# A Nanobody Against a MalT-like TPR Domain

The target is the MalT-like TPR region domain-containing protein from 50 kb inversion clade.

Target sequence: MKSRRVAKAEMVQRKILHVMELSKGWYSLDTVIAAESLALILQAFGDTKDSKELLERCLNVRKDLLPDDHIQVCANLLHLARVAMLDCSQHKKLNVSRAKAELDMAKNHLYNSIMFGLV

Starting nanobody, numbered sequentially along the chain: QVQLVESGGGSVQAGGSLRLSCAASGSTFSIKGMGWFRQAPGKEREGVAALLTRYGLTYYANSVKGRFTVSLDNAKNTVYLQMNSLKPEDTALYYCAADERFGTFPLEPKKYKYWGQGTQVTVSA

Computed backbone of the complex, before any changes:
Amino acid sequence: MKSRRVAKAEMVQRKILHVMELSKGWYSLDTVIAAESLALILQAFGDTKDSKELLERCLNVRKDLLPDDHIQVCANLLHLARVAMLDCSQHKKLNVSRAKAELDMAKNHLYNSIMFGLV
Amino acid sequence: QVQLVESGGGSVQAGGSLRLSCAASGSTFSIKGMGWFRQAPGKEREGVAALLTRYGLTYYANSVKGRFTVSLDNAKNTVYLQMNSLKPEDTALYYCAADERFGTFPLEPKKYKYWGQGTQVTVSA
């Protein structure tokens, strides 16, 4: 779910990224910074797959252009860790919900076996 | 679940124009990105133009910017590629593609799930 203000931010940032890609190419820190901004917007919407793909490309370029201990590389890795945690939380919620449903079914089967003498 | 059918290819002389069409059918409500790709013999498939259906944002390869225009007719579920000022180097098999995600790399073929069969464009000198 997106507010009008956040949806406008995504649209504008996609335009900025495309202009940067055309004018400076992907092997430019300016393009990577614009892509990272879009990735953070997508992350806020829960679009973790697209956010991760952008951040991975950003990291690859930053590692080619900057030392491994550069603050931009470290920040990029933290953004990727955050996306991975959001992804894991979504999967954990789904797994817990499924496990609860299976447990509820098992309880019902046991109850029926006790009450009605069935196996 | 989505089928794409291209039409409008053909042969023209350099400087000419063609309009490609791609009709989408099936579960078209799920489509968020559509694009045109091309492949010349012996070369890899490359992005030409793309459109995000939600925002109407368009993307163009540098080689076609200013000459090609991508557009969408929502009523017909059809995307078009207007190709003007055609050059011999535009000669290729042109494919329509669609995907269920907005896509972070609209001109990269790897991100697209659905593909048409292609339509040939030949531009003679």

Every pose and every ranking below is a structure prediction model's opinion of the interface, not a laboratory measurement.

## From H18 to W26

The first mutant carried two replacements in the starting nanobody, Y59R in CDR2 and F105P in CDR3. Edited this way, the binder was predicted to bind the target less strongly, and the starting design remained the running best. Y59 had lain against the target's H18, and F105 against W26, E53, L54 and R57. Neither new side chain could be placed reliably. Proline has no aromatic ring to offer W26 and L54, which may have contributed, though the pair cannot be separated.

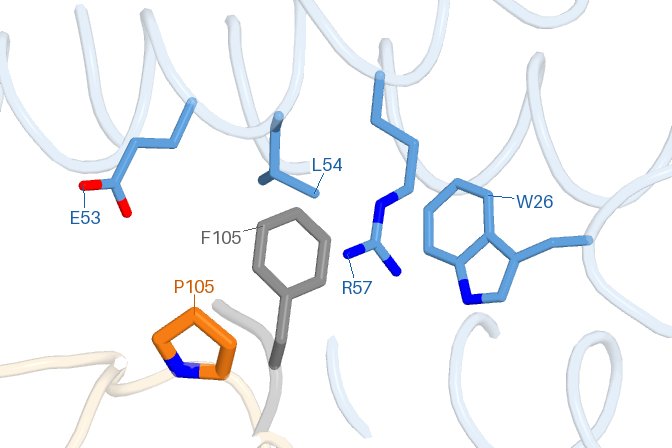
Close-up of F105P laid onto the earlier design's pose, with the old side chain gray, the new one orange and the target's W26, E53, L54 and R57 blue. Here and below, any dashes link polar atoms that lie close in one sampled model; the discussion ignores those that don't recur across predictions.

The next mutant combined T104M and E108D, both in CDR3. For this pair, predicted binding was lower, and neither replacement was kept. T104 had touched the target's D50 and L54, while E108 had formed a salt bridge with R57. Aspartate keeps the negative charge but is shorter than glutamate, so it may have reached R57 less well. The model gave no dependable position for either new residue, and the share of T104M in the result is unknown.

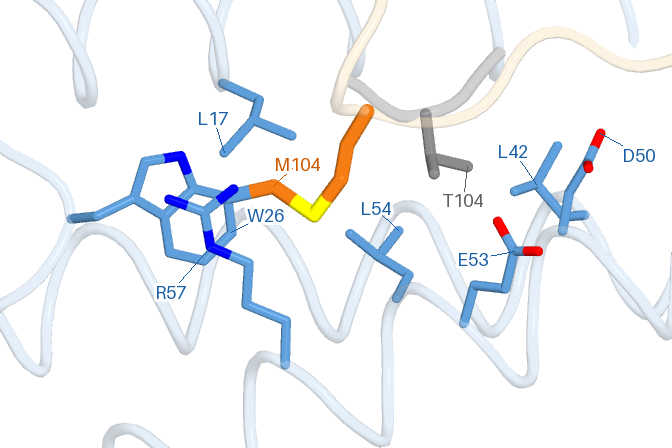
Close-up of T104M, with the target's L17, W26, L42, D50, E53, L54 and R57.

Three CDR2 replacements followed together: L52M, T58M and Y59F. With them made, recognition of the target was predicted to deteriorate, so the running best stood. In it, L52 rested on the target's R14, Y59 on H18, and T58 only grazed H18. All three changes were modest in size, and the new contacts were not resolved with confidence. The old contacts alone do not explain the result.

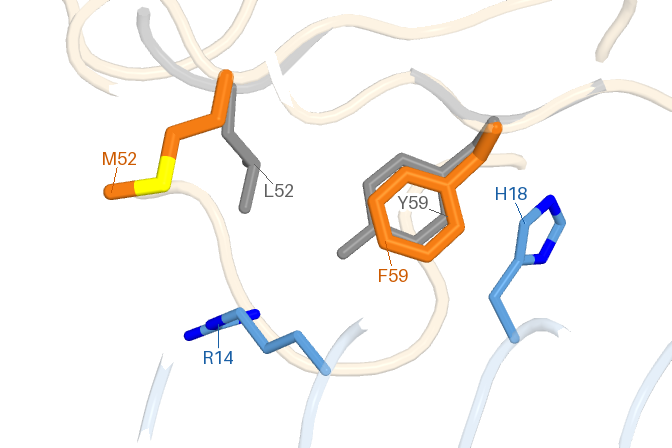
Close-up of Y59F and L52M laid onto the earlier design's pose, with the target's R14 and H18.

Another mutant changed CDR3 at three places, with R101E, T104W and K111Y. Edited by these, the binder was predicted to bind less strongly, and it was set aside. R101 had paired with the target's D50 and E53 while also lying along K49, and K111 had paired with E53. R101E put a negative charge where the target is already acidic, and K111Y gave up a positive one; lost charge pairing is a likely reason. T104W, a much bulkier side chain near D50 and L54, cannot be judged separately.

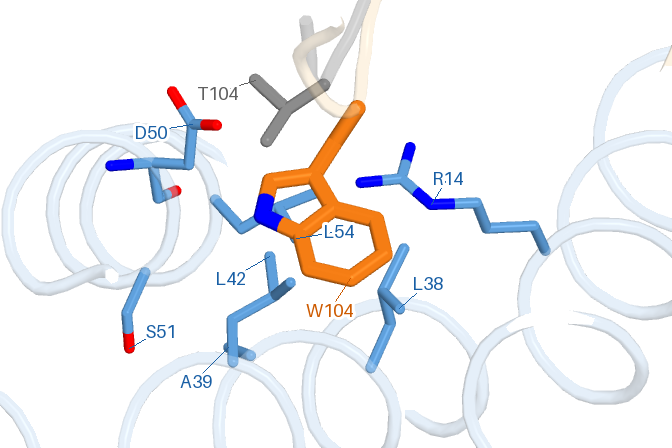
Close-up of T104W laid onto the earlier design's pose, with the target's R14, L38, A39, L42, D50, S51 and L54.

## Around E10 and M11

Attention moved to neighboring CDR2 positions with R54D and Y55N. For this mutant, predicted binding was lower, and the starting design was retained. R54 had sat near the target's K2, a pairing of like charges, so an acidic residue there looked reasonable on paper. Y55 had hydrogen-bonded to E10 and packed against E10 and M11. Asparagine is polar and lacks an aromatic ring, so lost packing on M11 may have outweighed any relief near K2.

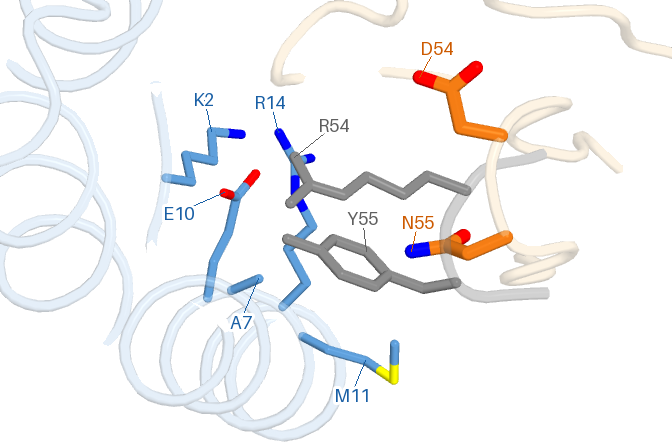
Close-up of Y55N and R54D, with the target's K2, A7, E10, M11 and R14.

R54Q in CDR2 was then paired with F105Y in CDR3. Once both were made, recognition was predicted to deteriorate, and neither was carried forward. Glutamine removed the positive charge near the target's K2. Tyrosine kept the ring at 105 but added a polar hydroxyl where phenylalanine had met W26, E53, L54 and R57. That added polarity may have been unwelcome, but no mutant tested it apart from R54Q.

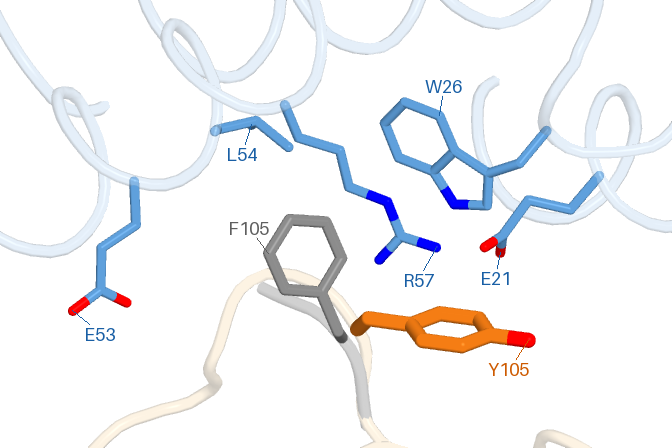
Close-up of F105Y, with the target's E21, W26, E53, L54 and R57.

L57I in CDR2 and F105Q in CDR3 came next. The binder edited by these two was predicted to bind less strongly, leaving the running best unchanged. L57 had covered the target's M11, R14 and K15, and F105 had kept its contacts around W26 and L54. Glutamine replaced a large hydrophobic ring with a polar chain, a plausible cause of the loss. L57I, which only rearranged a hydrophobic side chain, may or may not have added to it.

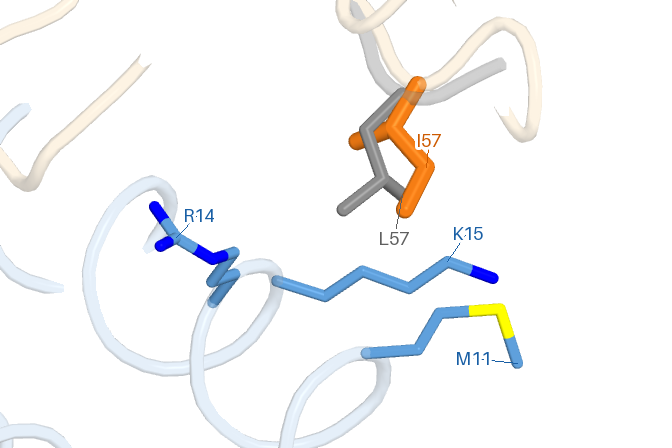
Close-up of L57I laid onto the earlier design's pose, with the target's M11, R14 and K15.

## From D50 to R14

The following mutant joined T58E in CDR2 to T104V in CDR3. For these replacements, predicted binding was higher, and both entered the running best. Residue 58 only brushed the target's H18 before and after. V104 kept the contacts with D50 and L54 and also reached E53. Valine is more hydrophobic than threonine, which may suit L54, but the gain belongs to the pair as tested.

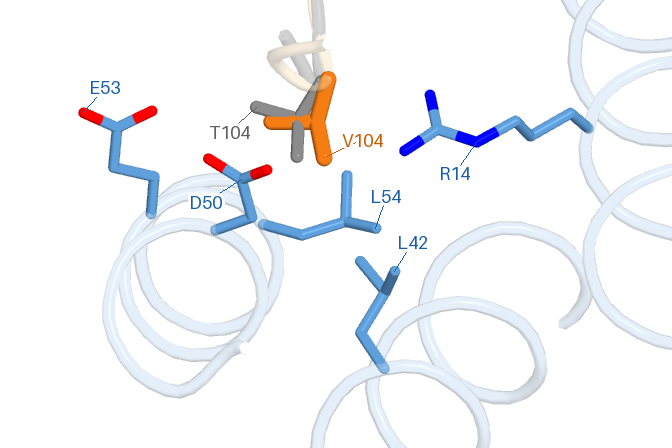
Close-up of T104V, with the target's R14, L42, D50, E53 and L54.

In that updated design, Y55R and Y59I were made in CDR2. With both in place, recognition was predicted to deteriorate badly, and the running best was kept. Y55 had hydrogen-bonded to the target's K2 and E10 and packed on E10 and M11; Y59 had rested on H18. Arginine could in principle have paired with E10, but it brought a like charge toward K2 and gave up the aromatic ring. Y59I also removed a ring, so the blame cannot be divided.

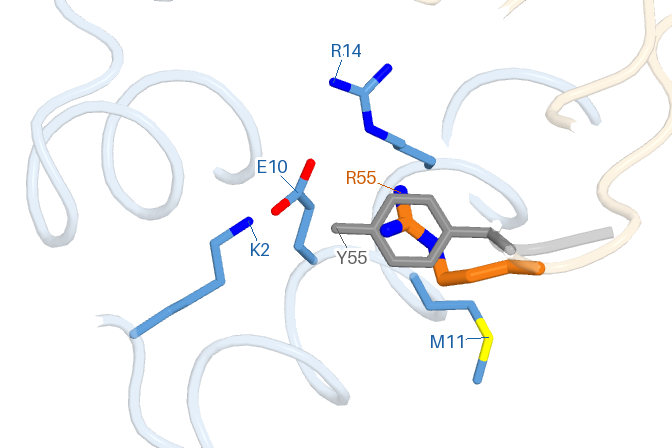
Close-up of Y55R laid onto the earlier design's pose, with the target's K2, E10, M11 and R14.

Three CDR3 replacements were then introduced at once: F102S, G103L and K113D. Edited by them, the binder was predicted to bind more strongly, and all three were carried forward. F102 had made only slight contact with the target's E10 and R14, whereas the backbone of S102 hydrogen-bonded to R14. The backbone bond from residue 103 to R14 persisted, and Y55 now packed on R14 too. R101 lost its salt bridge with D50. The added contacts at R14 may have compensated, while residue 113 had no steady contact with the target in either design.

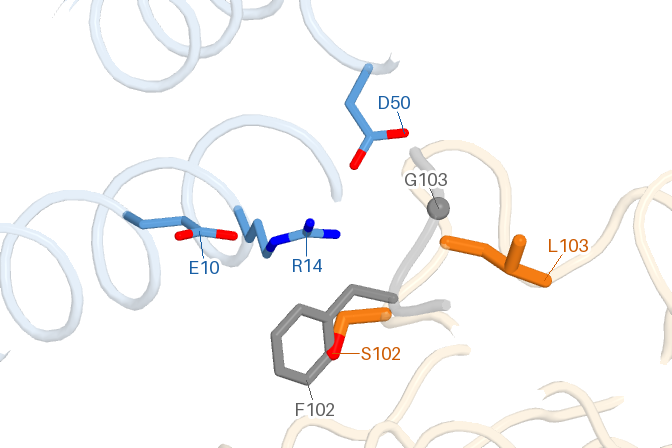
Close-up of G103L and F102S, with the target's E10, R14 and D50.

## R14 and Its Neighbors

L52I and Y59L in CDR2 were combined with K111L in CDR3. For this mutant, predicted binding was far lower, and the running best did not change. L52 had lain on the target's R14, Y59 on H18, and K111 had bridged to E53. Leucine carries no charge, so the salt bridge to E53 could not survive, a likely part of the loss. The two CDR2 replacements may also have contributed.

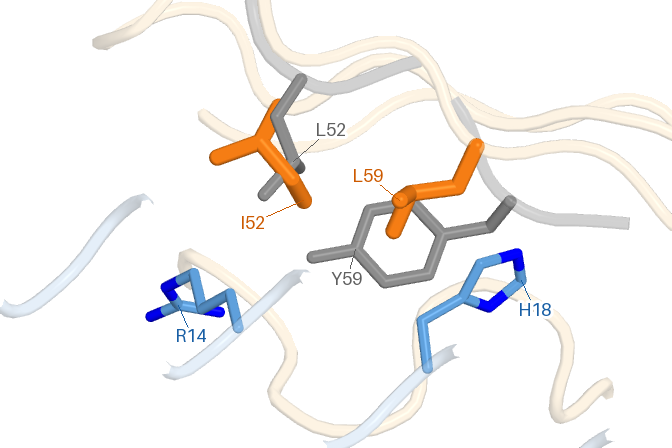
Close-up of Y59L and L52I, with the target's R14 and H18.

Y55L in CDR2 was next tried alongside E108P in CDR3. With these made, recognition was predicted to deteriorate sharply, and both were dropped. Y55 had packed on the target's A7, E10, M11 and R14 and hydrogen-bonded to E10, while E108 had held its salt bridge with R57. Proline is uncharged and could not keep that bridge, which probably hurt. Leucine preserved hydrophobic character at 55 but not the ring.

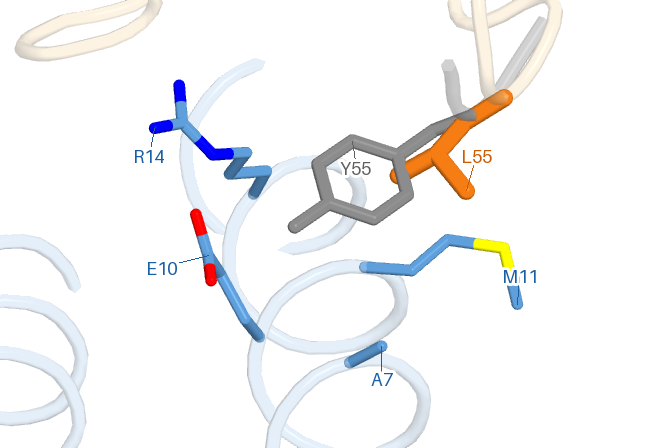
Close-up of Y55L laid onto the earlier design's pose, with the target's A7, E10, M11 and R14.

Another mutant brought together R54K in CDR2 with S102N and F105K in CDR3. So edited, the binder was predicted to bind much less strongly, and the running best stayed in place. R54 had no steady contact at this stage, and S102 had engaged the target's R14 through its backbone. F105 had still packed against W26, E53, L54 and R57. Lysine there exchanged a hydrophobic ring for a positive charge near R57, the most evident liability of the three.

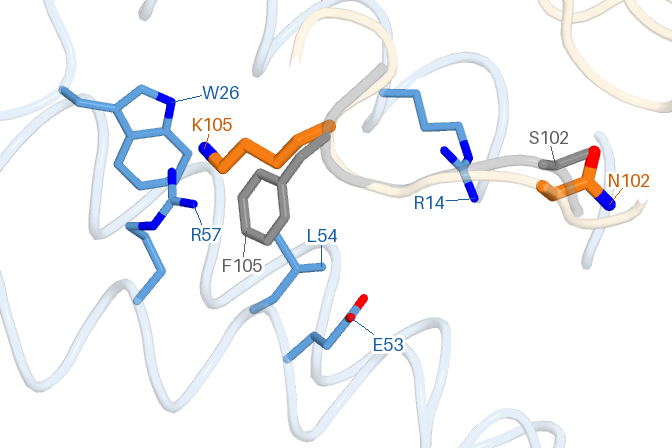
Close-up of F105K and S102N laid onto the earlier design's pose, with the target's R14, W26, E53, L54 and R57.

L57R in CDR2 was then joined by V104K and F105Y in CDR3. For this trio, predicted binding was far lower, and none was adopted. L57 had packed on the target's M11, R14 and K15, so arginine placed a positive charge beside two others, a probable source of repulsion. V104K might have been expected to favor D50 and E53, yet any such benefit did not rescue the mutant. F105Y again arrived in company, so its own effect remained unresolved.

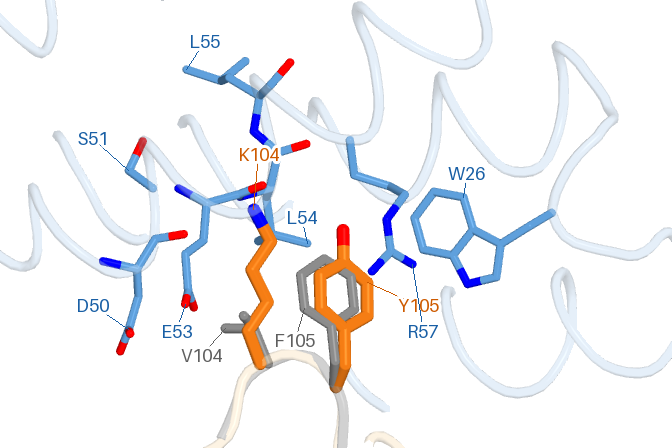
Close-up of V104K and F105Y laid onto the earlier design's pose, with the target's W26, D50, S51, E53, L54, L55 and R57.

## Between E10 and E53

Y55F in CDR2 and P109A in CDR3 formed the next pair. With both made, recognition was predicted to improve, and both joined the running best. F55 lost the hydrogen bond to the target's E10 and the contact with A7, but still packed on E10, M11 and R14. This suggests that the ring mattered more than the hydroxyl. Residue 109 had no steady target contact before or after, so any contribution from P109A is not visible in the interface.

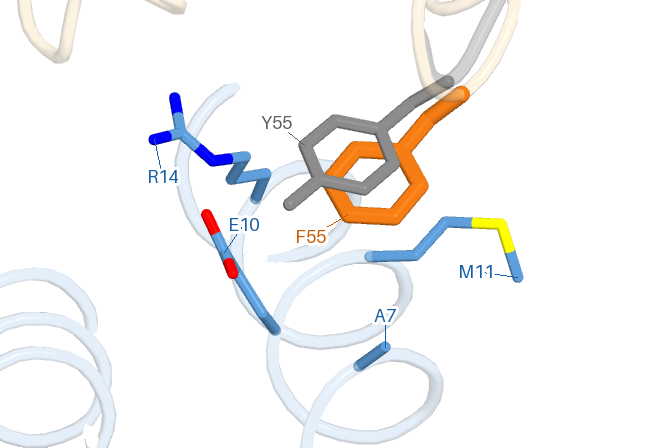
Close-up of Y55F, with the target's A7, E10, M11 and R14.

S102F, V104T and K111N were then made together in CDR3. Edited by these, the binder was predicted to bind much less strongly, and the running best was retained. The backbone of S102 had bonded to the target's R14, V104 had packed on D50 and L54, and K111 had bridged to E53. Asparagine is uncharged and could not maintain that bridge, a likely contributor. V104T also restored the more polar starting residue, but its separate effect is unknown.

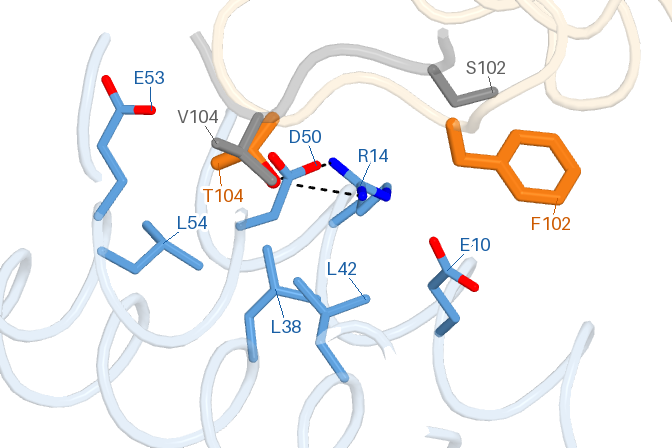
Close-up of V104T and S102F, with the target's E10, R14, L38, L42, D50, E53 and L54.

## The Assembled Interface

The overall best was the design carrying T58E, T104V, F102S, G103L, K113D, Y55F and P109A. It ranked far better than the starting nanobody, with only moderate confidence in its predicted interface. In that model, R54 formed a salt bridge with the target's E10.

Final nanobody: QVQLVESGGGSVQAGGSLRLSCAASGSTFSIKGMGWFRQAPGKEREGVAALLTRFGLEYYANSVKGRFTVSLDNAKNTVYLQMNSLKPEDTALYYCAADERSLVFPLEAKKYDYWGQGTQVTVSA

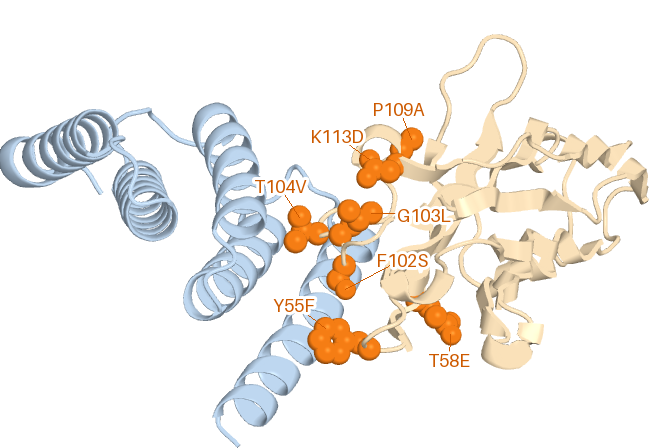
The whole final complex, with the target pale blue, the binder pale orange and the side chains that differ from the start shown as orange spheres.

## What This Target Wants from a Binder

The predictions favor a binder that meets the target's W26 and L54 with phenylalanine at 105. Proline, tyrosine, glutamine and lysine there all appeared in weaker mutants, though always with other changes. Beside it, position 104 seems to want a small hydrophobic side chain: valine arrived with a gain, while methionine, tryptophan, lysine and a return to threonine accompanied losses.

At 55, an aromatic ring over E10, M11 and R14 looks valuable. Phenylalanine was accepted, whereas asparagine, arginine and leucine came with losses. L57 appears best left as leucine against M11, R14 and K15, and another positive charge there is best avoided. L52 and Y59 also merit keeping, since every mutant that altered them fared worse, but none tested either alone.

Charge should complement the target. The predictions favor a positive K111 facing E53 and a glutamate at 108 facing R57. Arginine at 54 is a cautious choice: its contacts shifted between models, yet aspartate, glutamine and lysine all appeared in weaker mutants. R101E likewise offers no encouragement for an acidic residue near D50 and E53.

Serine at 102 and leucine at 103 fit a design whose backbone bonds to R14, but they were introduced together with K113D. The value of T58E, K113D and P109A individually remains open, because each came with other replacements and made little or no contact with the target.